# Designing a minibinder against a YdhG-like domain-containing protein

Our target is a YdhG-like domain-containing protein, with this sequence: MAHKTIKSYLASLSAERLEMVEAIRAVIAKNIGPQFEEGMQYGMPAWYLPHSEYEHGYHCDPKQPLPFASVASQKSHVGIYLFCIYCAPEEQERFVAEWKKTGCRLDMGKSCIRVKSFDQVPLPVIGRAIKRATAKKFVKAYEAVIPDAVKKKRAAKAKP

We start from this minibinder: DKLIRYFILSIFPILFFLRDNFGDDYDDYDFDKIEKVLKSPSFKKKFSDIYDEFYKAFQELKK

The two are predicted to dock like this:
Amino acid sequence: MAHKTIKSYLASLSAERLEMVEAIRAVIAKNIGPQFEEGMQYGMPAWYLPHSEYEHGYHCDPKQPLPFASVASQKSHVGIYLFCIYCAPEEQERFVAEWKKTGCRLDMGKSCIRVKSFDQVPLPVIGRAIKRATAKKFVKAYEAVIPDAVKKKRAAKAKP
Amino acid sequence: DKLIRYFILSIFPILFFLRDNFGDDYDDYDFDKIEKVLKSPSFKKKFSDIYDEFYKAFQELKK
Repeated sequence: MAHKTIKSYLASLSAERLEMVEAIRAVIAKNIGPQFEEGMQYGMPAWYLPHSEYEHGYHCDPKQPLPFASVASQKSHVGIYLFCIYCAPEEQERFVAEWKKTGCRLDMGKSCIRVKSFDQVPLPVIGRAIKRATAKKFVKAYEAVIPDAVKKKRAAKAKP
Repeated sequence: DKLIRYFILSIFPILFFLRDNFGDDYDDYDFDKIEKVLKSPSFKKKFSDIYDEFYKAFQELKK
């Protein structure tokens, strides 16, 4: 069942998964820039740049606003999706180094970070990474990754 | 590296199709299932404008 609101999504979680998801949501919300909005995106609690802040939206699904971060309870873990880290190699290196310094396990897949227990989530590392990723910095890094061919097709569709 | 990051930044529609077609949450790429999604008529139709770049990026990731 697809949840239309974050409240409905949270109500569906076990007590353990709710505790993890809410802690991660709280640290992101505390540190995220004011241009970002929170809502449901692709069935997950997410933060994104609304079209008023980034008119193009998401390159592969332009009706959707540009995703920035998501947190979701998945079958085997809680998944944390941080676009702000994955589009910036130097930021990704810094994030990994800071996480490892805490001694917490880092289980980082190609698209997300997987966490299985609350005590292995270094919330300050996440918070600092979110705070460093201002809207302007994120958009610049994101635009640098998108192929020119994709940008050209996007621009052609936007023109009357 | 840039092409792989492009694929990663395009992941959410792919994950949504994976869940819709297979009922699974995937973040470490079951390449067989991902390829099945990418080759499906519904995915090709929905993303026809950028499909070539998606598939190119996926092929690079598989290496």

Every structure here is computed, and every effect on binding is judged from those predictions rather than measured.

## F47V

We begin in the binder's third helix, where F47 rests against C60 of the target. Consider F47V. Relative to the running best, for now the starting design, the predicted affinity is neither raised nor lowered. The valine only grazes C60, while binder S10 picks up a contact with that cysteine. The large ring seems dispensable, but with no gain we keep the starting design.

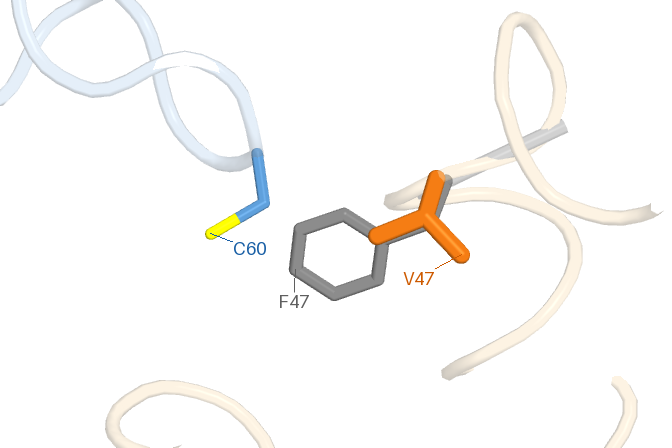
F47V beside target C60, with the old side chain in gray, the new one in orange and target residues in blue. Only one of the repeated predictions is pictured each time, with dashes for its possible hydrogen bonds; a bond that most other predictions lack is treated as absent in the text.

## R19Y

In the binder's first helix, R19 just brushes target Y42. The R19Y variant, modelled in complex with the target, is seemingly no different as a binder. The tyrosine finds no lasting partner, although binder D28 gains contacts with target G109 and K110. Position 19 probably lies too far toward the edge for this swap to matter, and we leave it aside.

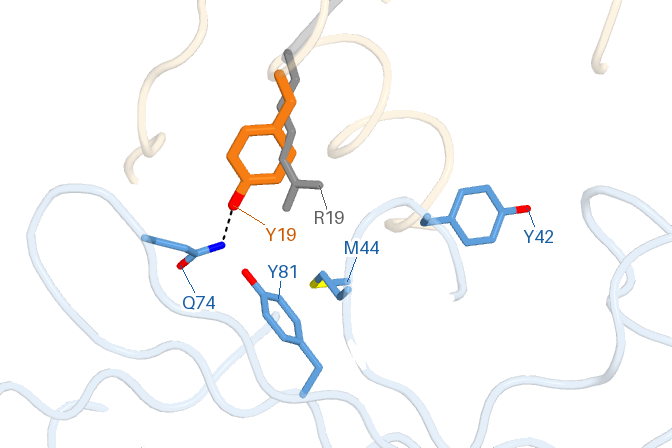
R19Y with target Y42, M44, Q74 and Y81.

## D28W

D28 sits in a binder loop and forms a salt bridge with target R114. On the matter of D28W, predicted binding is unaffected. The bridge is gone, but the tryptophan lies against target K110 and S111 and hydrogen bonds to the serine. We may have traded one interaction for others of similar worth. The aspartate stays.

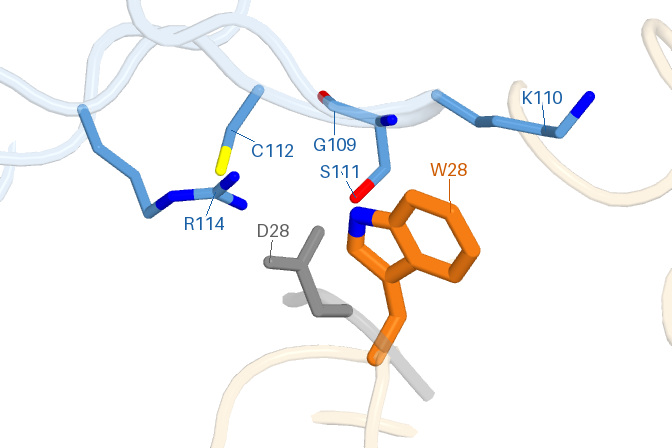
D28W with target G109, K110, S111, C112 and R114.

## F12E

Back in the first helix, binder F12 nestles among target Y42, M44, P67, S70, Y81 and F83. The model suggests that F12E leaves affinity for the target lower than before. The glutamate makes only glancing contacts, and its binder neighbors I11 and L15 lose their hold on target S111 and Y81, respectively. A carboxylate is costly to strip of water, and this largely aromatic pocket likely offers little in return. We keep F12.

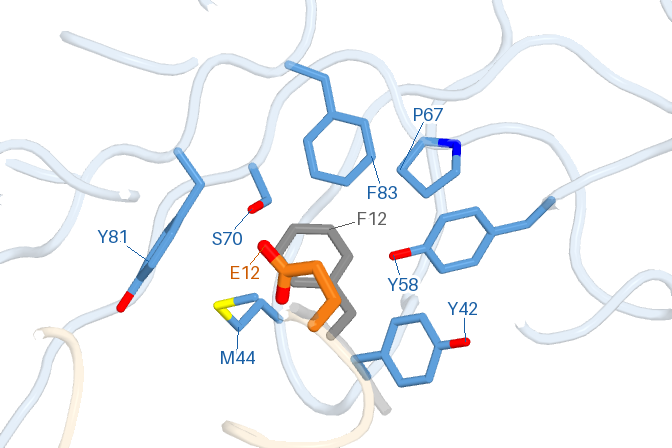
F12E amid target Y42, M44, Y58, P67, S70, Y81 and F83.

## L9K

One helical turn earlier, binder L9 meets target F83, C87, Y142 and V145, and its backbone hydrogen bonds to Y58. Consider L9K. Against the running best, the computed affinity is lowered. The lysine keeps the Y58 bond, still touches F83 and C87, and even adds a hydrogen bond to the F83 backbone, but it loses Y142 and V145. One new bond apparently cannot pay for poorer packing and a charge in nonpolar surroundings, so the leucine remains.

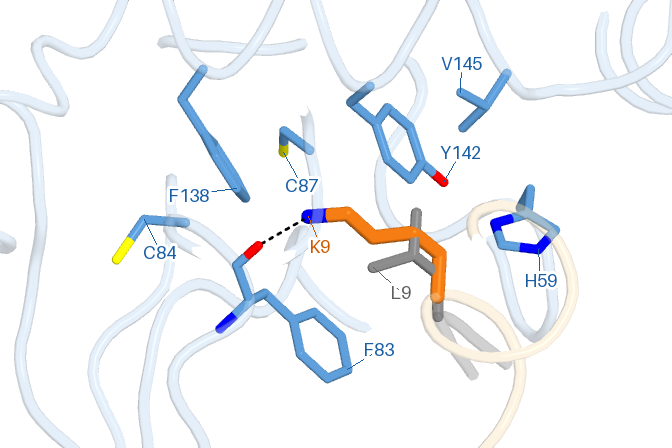
L9K among target residues including F83, C87, Y142 and V145.

## R5S

Also in the first helix, binder R5 hydrogen bonds to target Q92 and the Y86 backbone, and leans on P89 and V145. Modelled with the target, the R5S variant seems to bind about as well as the running best. Serine gives up Q92 and P89 but retains V145 and the bond to Y86. Perhaps those are the contacts that count, or new ones from the binder's loops compensate. We stay with arginine.

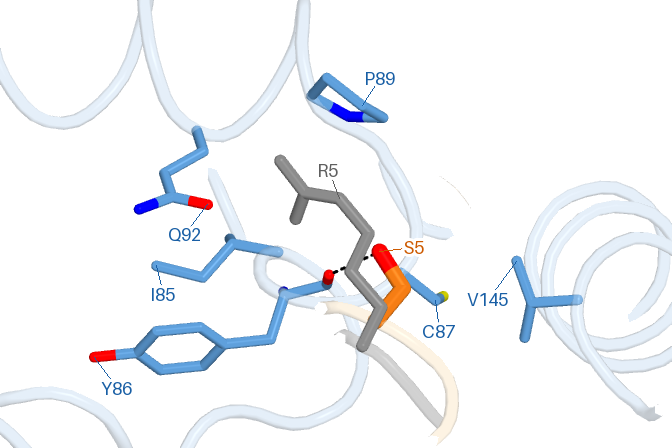
R5S with target I85, Y86, C87, P89, Q92 and V145.

## D28N

We return to binder D28 and its salt bridge with target R114. As for D28N, binding is predicted to be unaffected. Asparagine has nearly the same shape without the charge, and it hydrogen bonds to target S111 instead. Together with the tryptophan result, this suggests that the bridge is replaceable. The running best is unchanged.

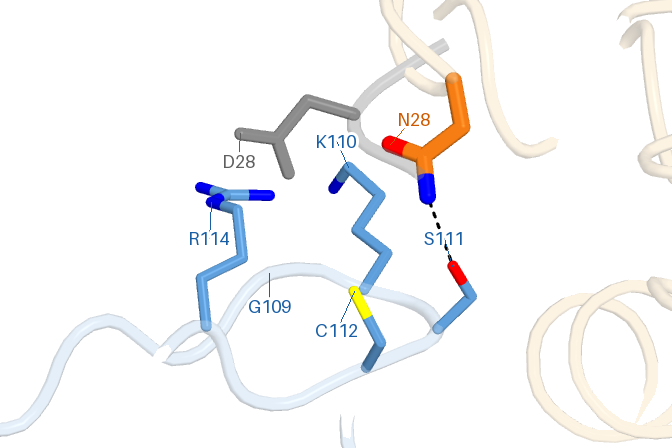
D28N near target K110, S111 and R114.

## D25E

In the same binder loop, D25 makes only faint contact with target K75. The model suggests that D25E leaves affinity where it was. The longer glutamate does settle against K75, but it forms no salt bridge. A contact with a flexible lysine may simply be worth little, and we do not adopt the change.

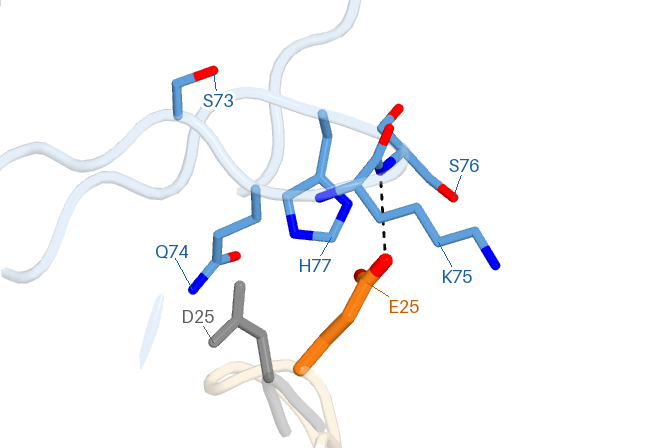
D25E beside the target stretch from S73 to H77, including K75.

## E53Q

Now to the binder's fourth helix, where E53 lies against target A149 and V150. Consider E53Q. Compared with the running best, the expected affinity neither rises nor falls. The glutamine has no consistent contact with the target, while binder Y29 gains one with target R114. The glutamate's packing therefore looks inessential, though we have no reason to replace it.

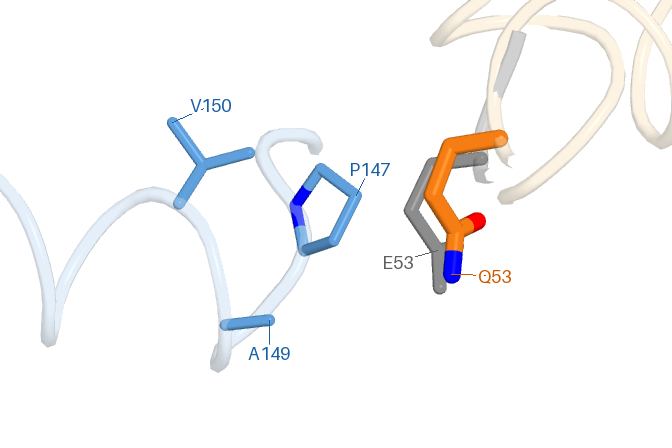
E53Q with target P147, A149 and V150.

## Y6H

Y6, in the binder's first helix, spans target H59, I146, P147 and V150. The Y6H variant, in its modelled complex, appears neither stronger nor weaker as a binder. The smaller ring keeps H59 and P147 and adds a hydrogen bond to H59, but no longer reaches I146 or V150. The polar gain plausibly offsets the nonpolar loss. We carry on with the starting design.

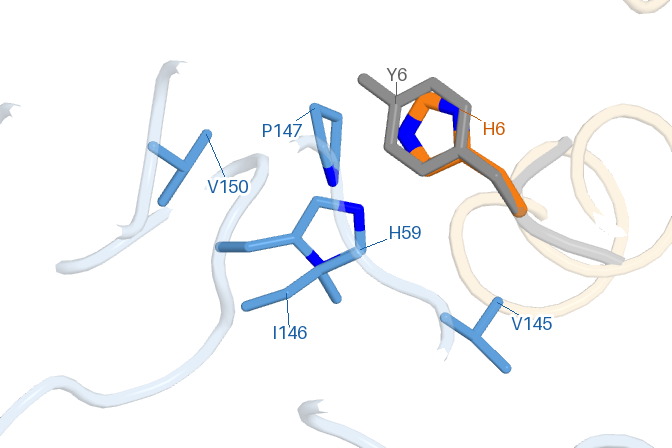
Y6H with target H59, V145, I146, P147 and V150.

## I8A

Two residues along, binder I8 contacts target Y86, K110 and S111. On the matter of I8A, predicted binding improves. Alanine still touches Y86 and S111, and its neighbors make new contacts: binder F7 with target K110, and binder R5 with Y86. Farther away, binder D49 meets target K153. The branched isoleucine may have been crowding this spot, so that a methyl group, which also favors a helix, lets the neighbors settle in. I8A becomes the running best.

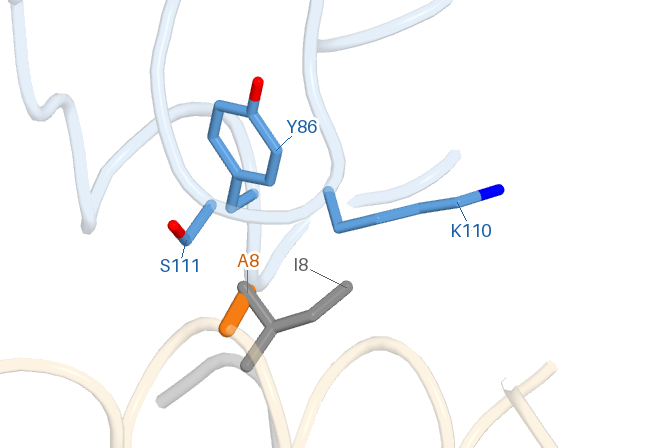
I8A with target Y86, K110 and S111.

## D25H

With I8A in place, we revisit binder loop residue D25, which scarcely reaches target K75. The model suggests that D25H leaves affinity at its previous level. Histidine rests against K75, much as glutamate did, and binder L15 gains a contact with target M44. Again, closer contact with this lysine seems to buy little. We go forward with I8A alone.

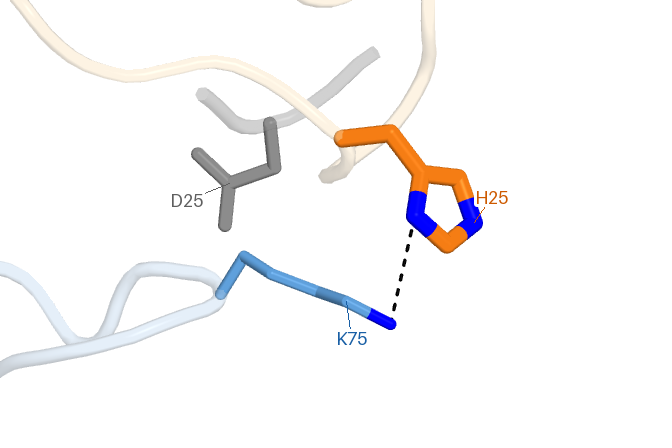
D25H beside target K75, with the old binder overlaid on the new pose.

## Y6F

Binder Y6 still lies across target H59, I146, P147 and V150. Consider Y6F, which removes only the hydroxyl. Relative to the running best, the predicted affinity is raised. Phenylalanine keeps the same partners. Elsewhere, binder F12 adds target Y58, and binder D25 now rests against K75 and hydrogen bonds to its backbone.

The local contacts do not explain the gain. One possibility is that the hydroxyl, which made no hydrogen bond to the target, was a burden on this mostly nonpolar patch. Phenylalanine sheds it while keeping the reach that histidine lacked. The running best is now I8A/Y6F.

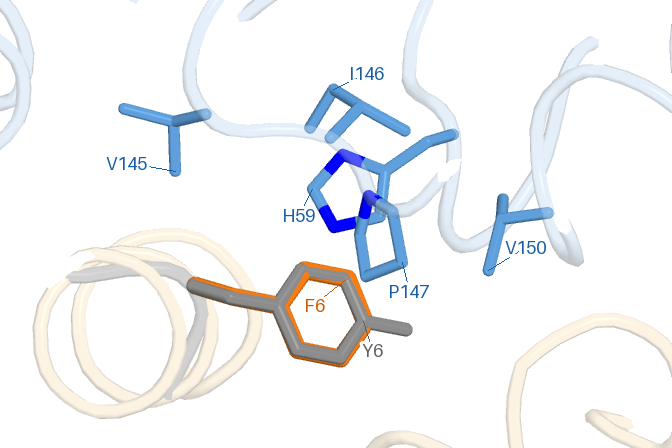
Y6F against target H59, V145, I146, P147 and V150.

## I50A

In the loop before the binder's fourth helix, I50 touches target H59, C60 and V150. The I50A variant, modelled with the target, is seemingly a weaker binder. Alanine retains only V150, and binder D28 also loses its contact with target G109 and its bonds to the K110 and S111 backbones. This is the same trimming we made at position 8, but here the isoleucine probably fills useful space between two target segments. We keep I50.

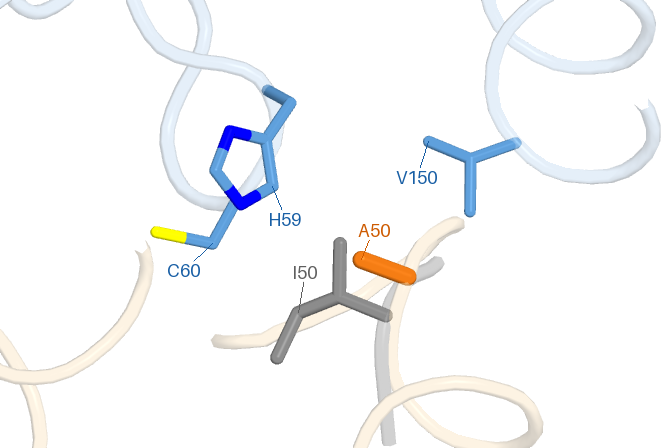
I50A with target H59, C60 and V150.

## D25E on the I8A/Y6F background

In the running best, binder D25 now lies against target K75 and bonds to its backbone. With D25E in this setting, computed binding is unaffected. Glutamate preserves both interactions and extends to target Q74. The position appears tolerant, since no replacement we have seen moves the prediction appreciably. The aspartate stays.

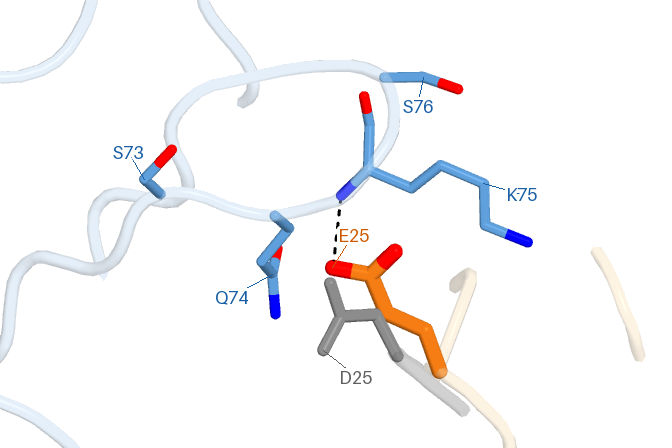
D25E with target S73, Q74, K75 and S76.

## F16Y

F16, in the binder's first helix, sits against target Y42. The model suggests that F16Y leaves affinity lower than before. The tyrosine still meets Y42, but its hydroxyl forms no hydrogen bond to the target. In the binder's loop, D25 lets go of target K75 and D28 of G109. An unpartnered hydroxyl or a small shift in pose could be responsible, though the contact at position 16 itself does not tell us. We retain F16.

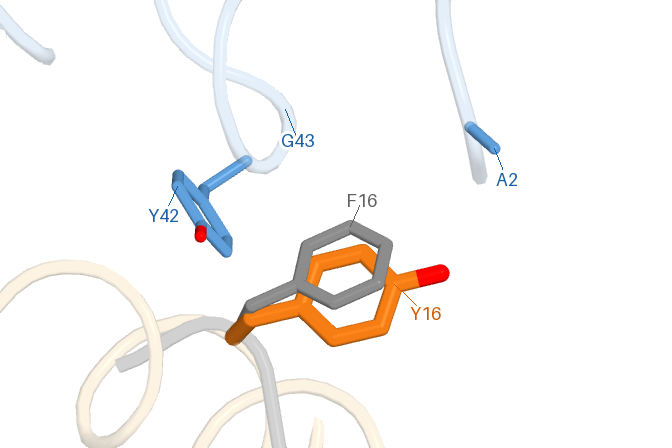
F16Y near target Y42 and G43.

## F12V

Binder F12 now contacts target Y42, M44, Y58, P67, S70, Y81 and F83. Consider F12V, which stays nonpolar but is smaller. Measured against the running best within the model, predicted affinity drops. Valine cannot reach Y58, P67 or S70, and binder I11 loses its contact with Y81. Since glutamate and valine both fall short, the pocket seems to need a side chain that is large as well as hydrophobic. Phenylalanine stays.

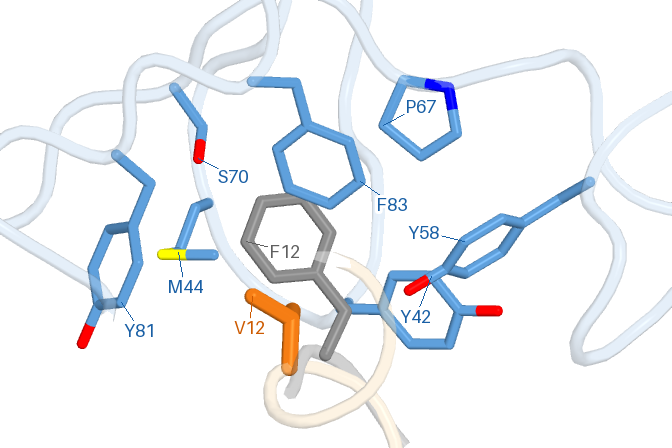
F12V amid target Y42, M44, Y58, P67, S70, Y81 and F83.

## E53R

In the fourth helix, binder E53 currently touches target P147, A149 and V150. The E53R variant, modelled in complex, looks like a weaker binder. Arginine keeps only P147, and binder F6 loses target I146 and V150. Glutamine gave up its contacts without penalty in the starting design, so lost packing at 53 is unlikely to be the whole story. The arginine may disturb F6, or its charge may sit badly near the target helix bearing K153 and K157. We keep the glutamate.

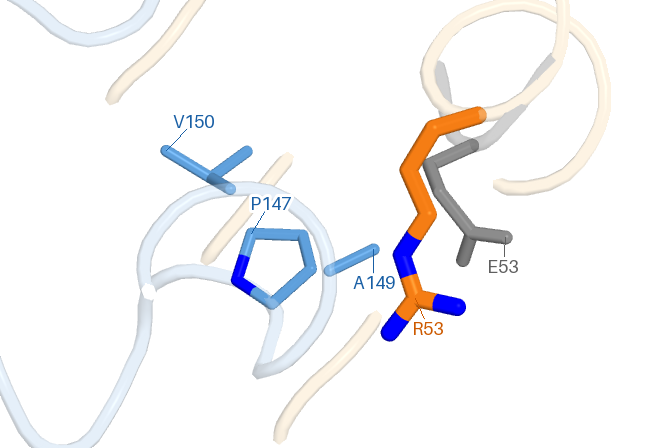
E53R with target P147, A149 and V150.

## R5W

Binder R5 now leans on target Y86, P89 and V145, with hydrogen bonds to Q92 and the Y86 backbone. On the matter of R5W, predicted binding suffers. Tryptophan touches Y86, C87, P89, Q92 and V145, yet makes neither hydrogen bond, and binder K2 loses V145. Recall that serine kept the Y86 bond and was tolerated. That bond may matter more than added surface, or the rigid ring may fit awkwardly. R5 remains.

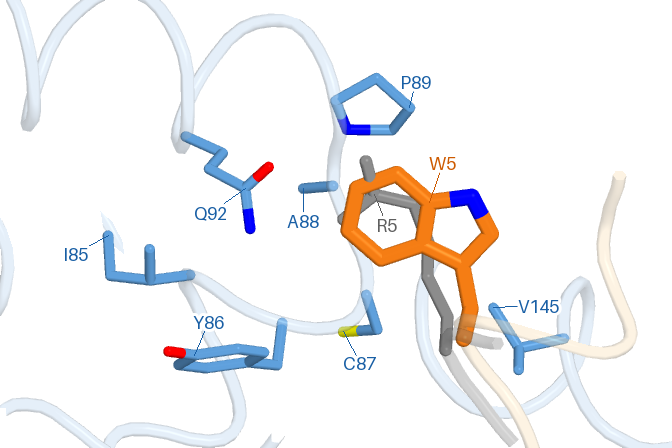
R5W among target residues including Y86, C87, P89, Q92 and V145.

## What this target wants from a binder

The best design overall is I8A/Y6F. It is predicted to bind far better than the starting design, with a confidently modelled interface.

Here is its sequence: DKLIRFFALSIFPILFFLRDNFGDDYDDYDFDKIEKVLKSPSFKKKFSDIYDEFYKAFQELKK

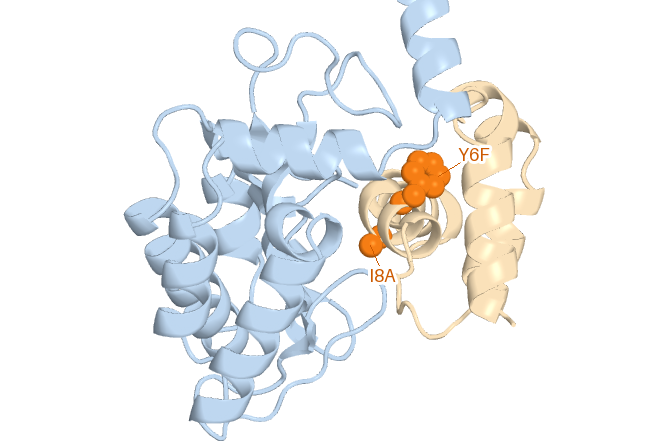
The whole final complex, with the target in pale blue, the binder in pale orange and the changed side chains, A8 and F6, as orange spheres.

The predictions favor an interface carried by the binder's first helix. Position 12 wants a large aromatic side chain to fill the pocket around target Y42, M44, Y81 and F83. Position 9 wants a nonpolar one such as leucine, reaching target F83, C87, Y142 and V145. Phenylalanine is preferred to tyrosine both at 6, against target I146, P147 and V150, and at 16, against Y42. At position 8, facing target Y86 and S111, small alanine does better than isoleucine.

Around that core, the predictions favor a side chain at binder position 5 that can hydrogen bond to the target's Y86 backbone, and a substantial hydrophobic residue at 50 to link target H59 and C60 with V150. Binder positions 19, 25, 28 and 47 accept the changes tried without a clear gain, as does 53 with glutamine.

What the models tell us to avoid is charge at 9 or 12, smaller side chains at 12 or 50, an added hydroxyl at 16, tryptophan at 5 and arginine at 53.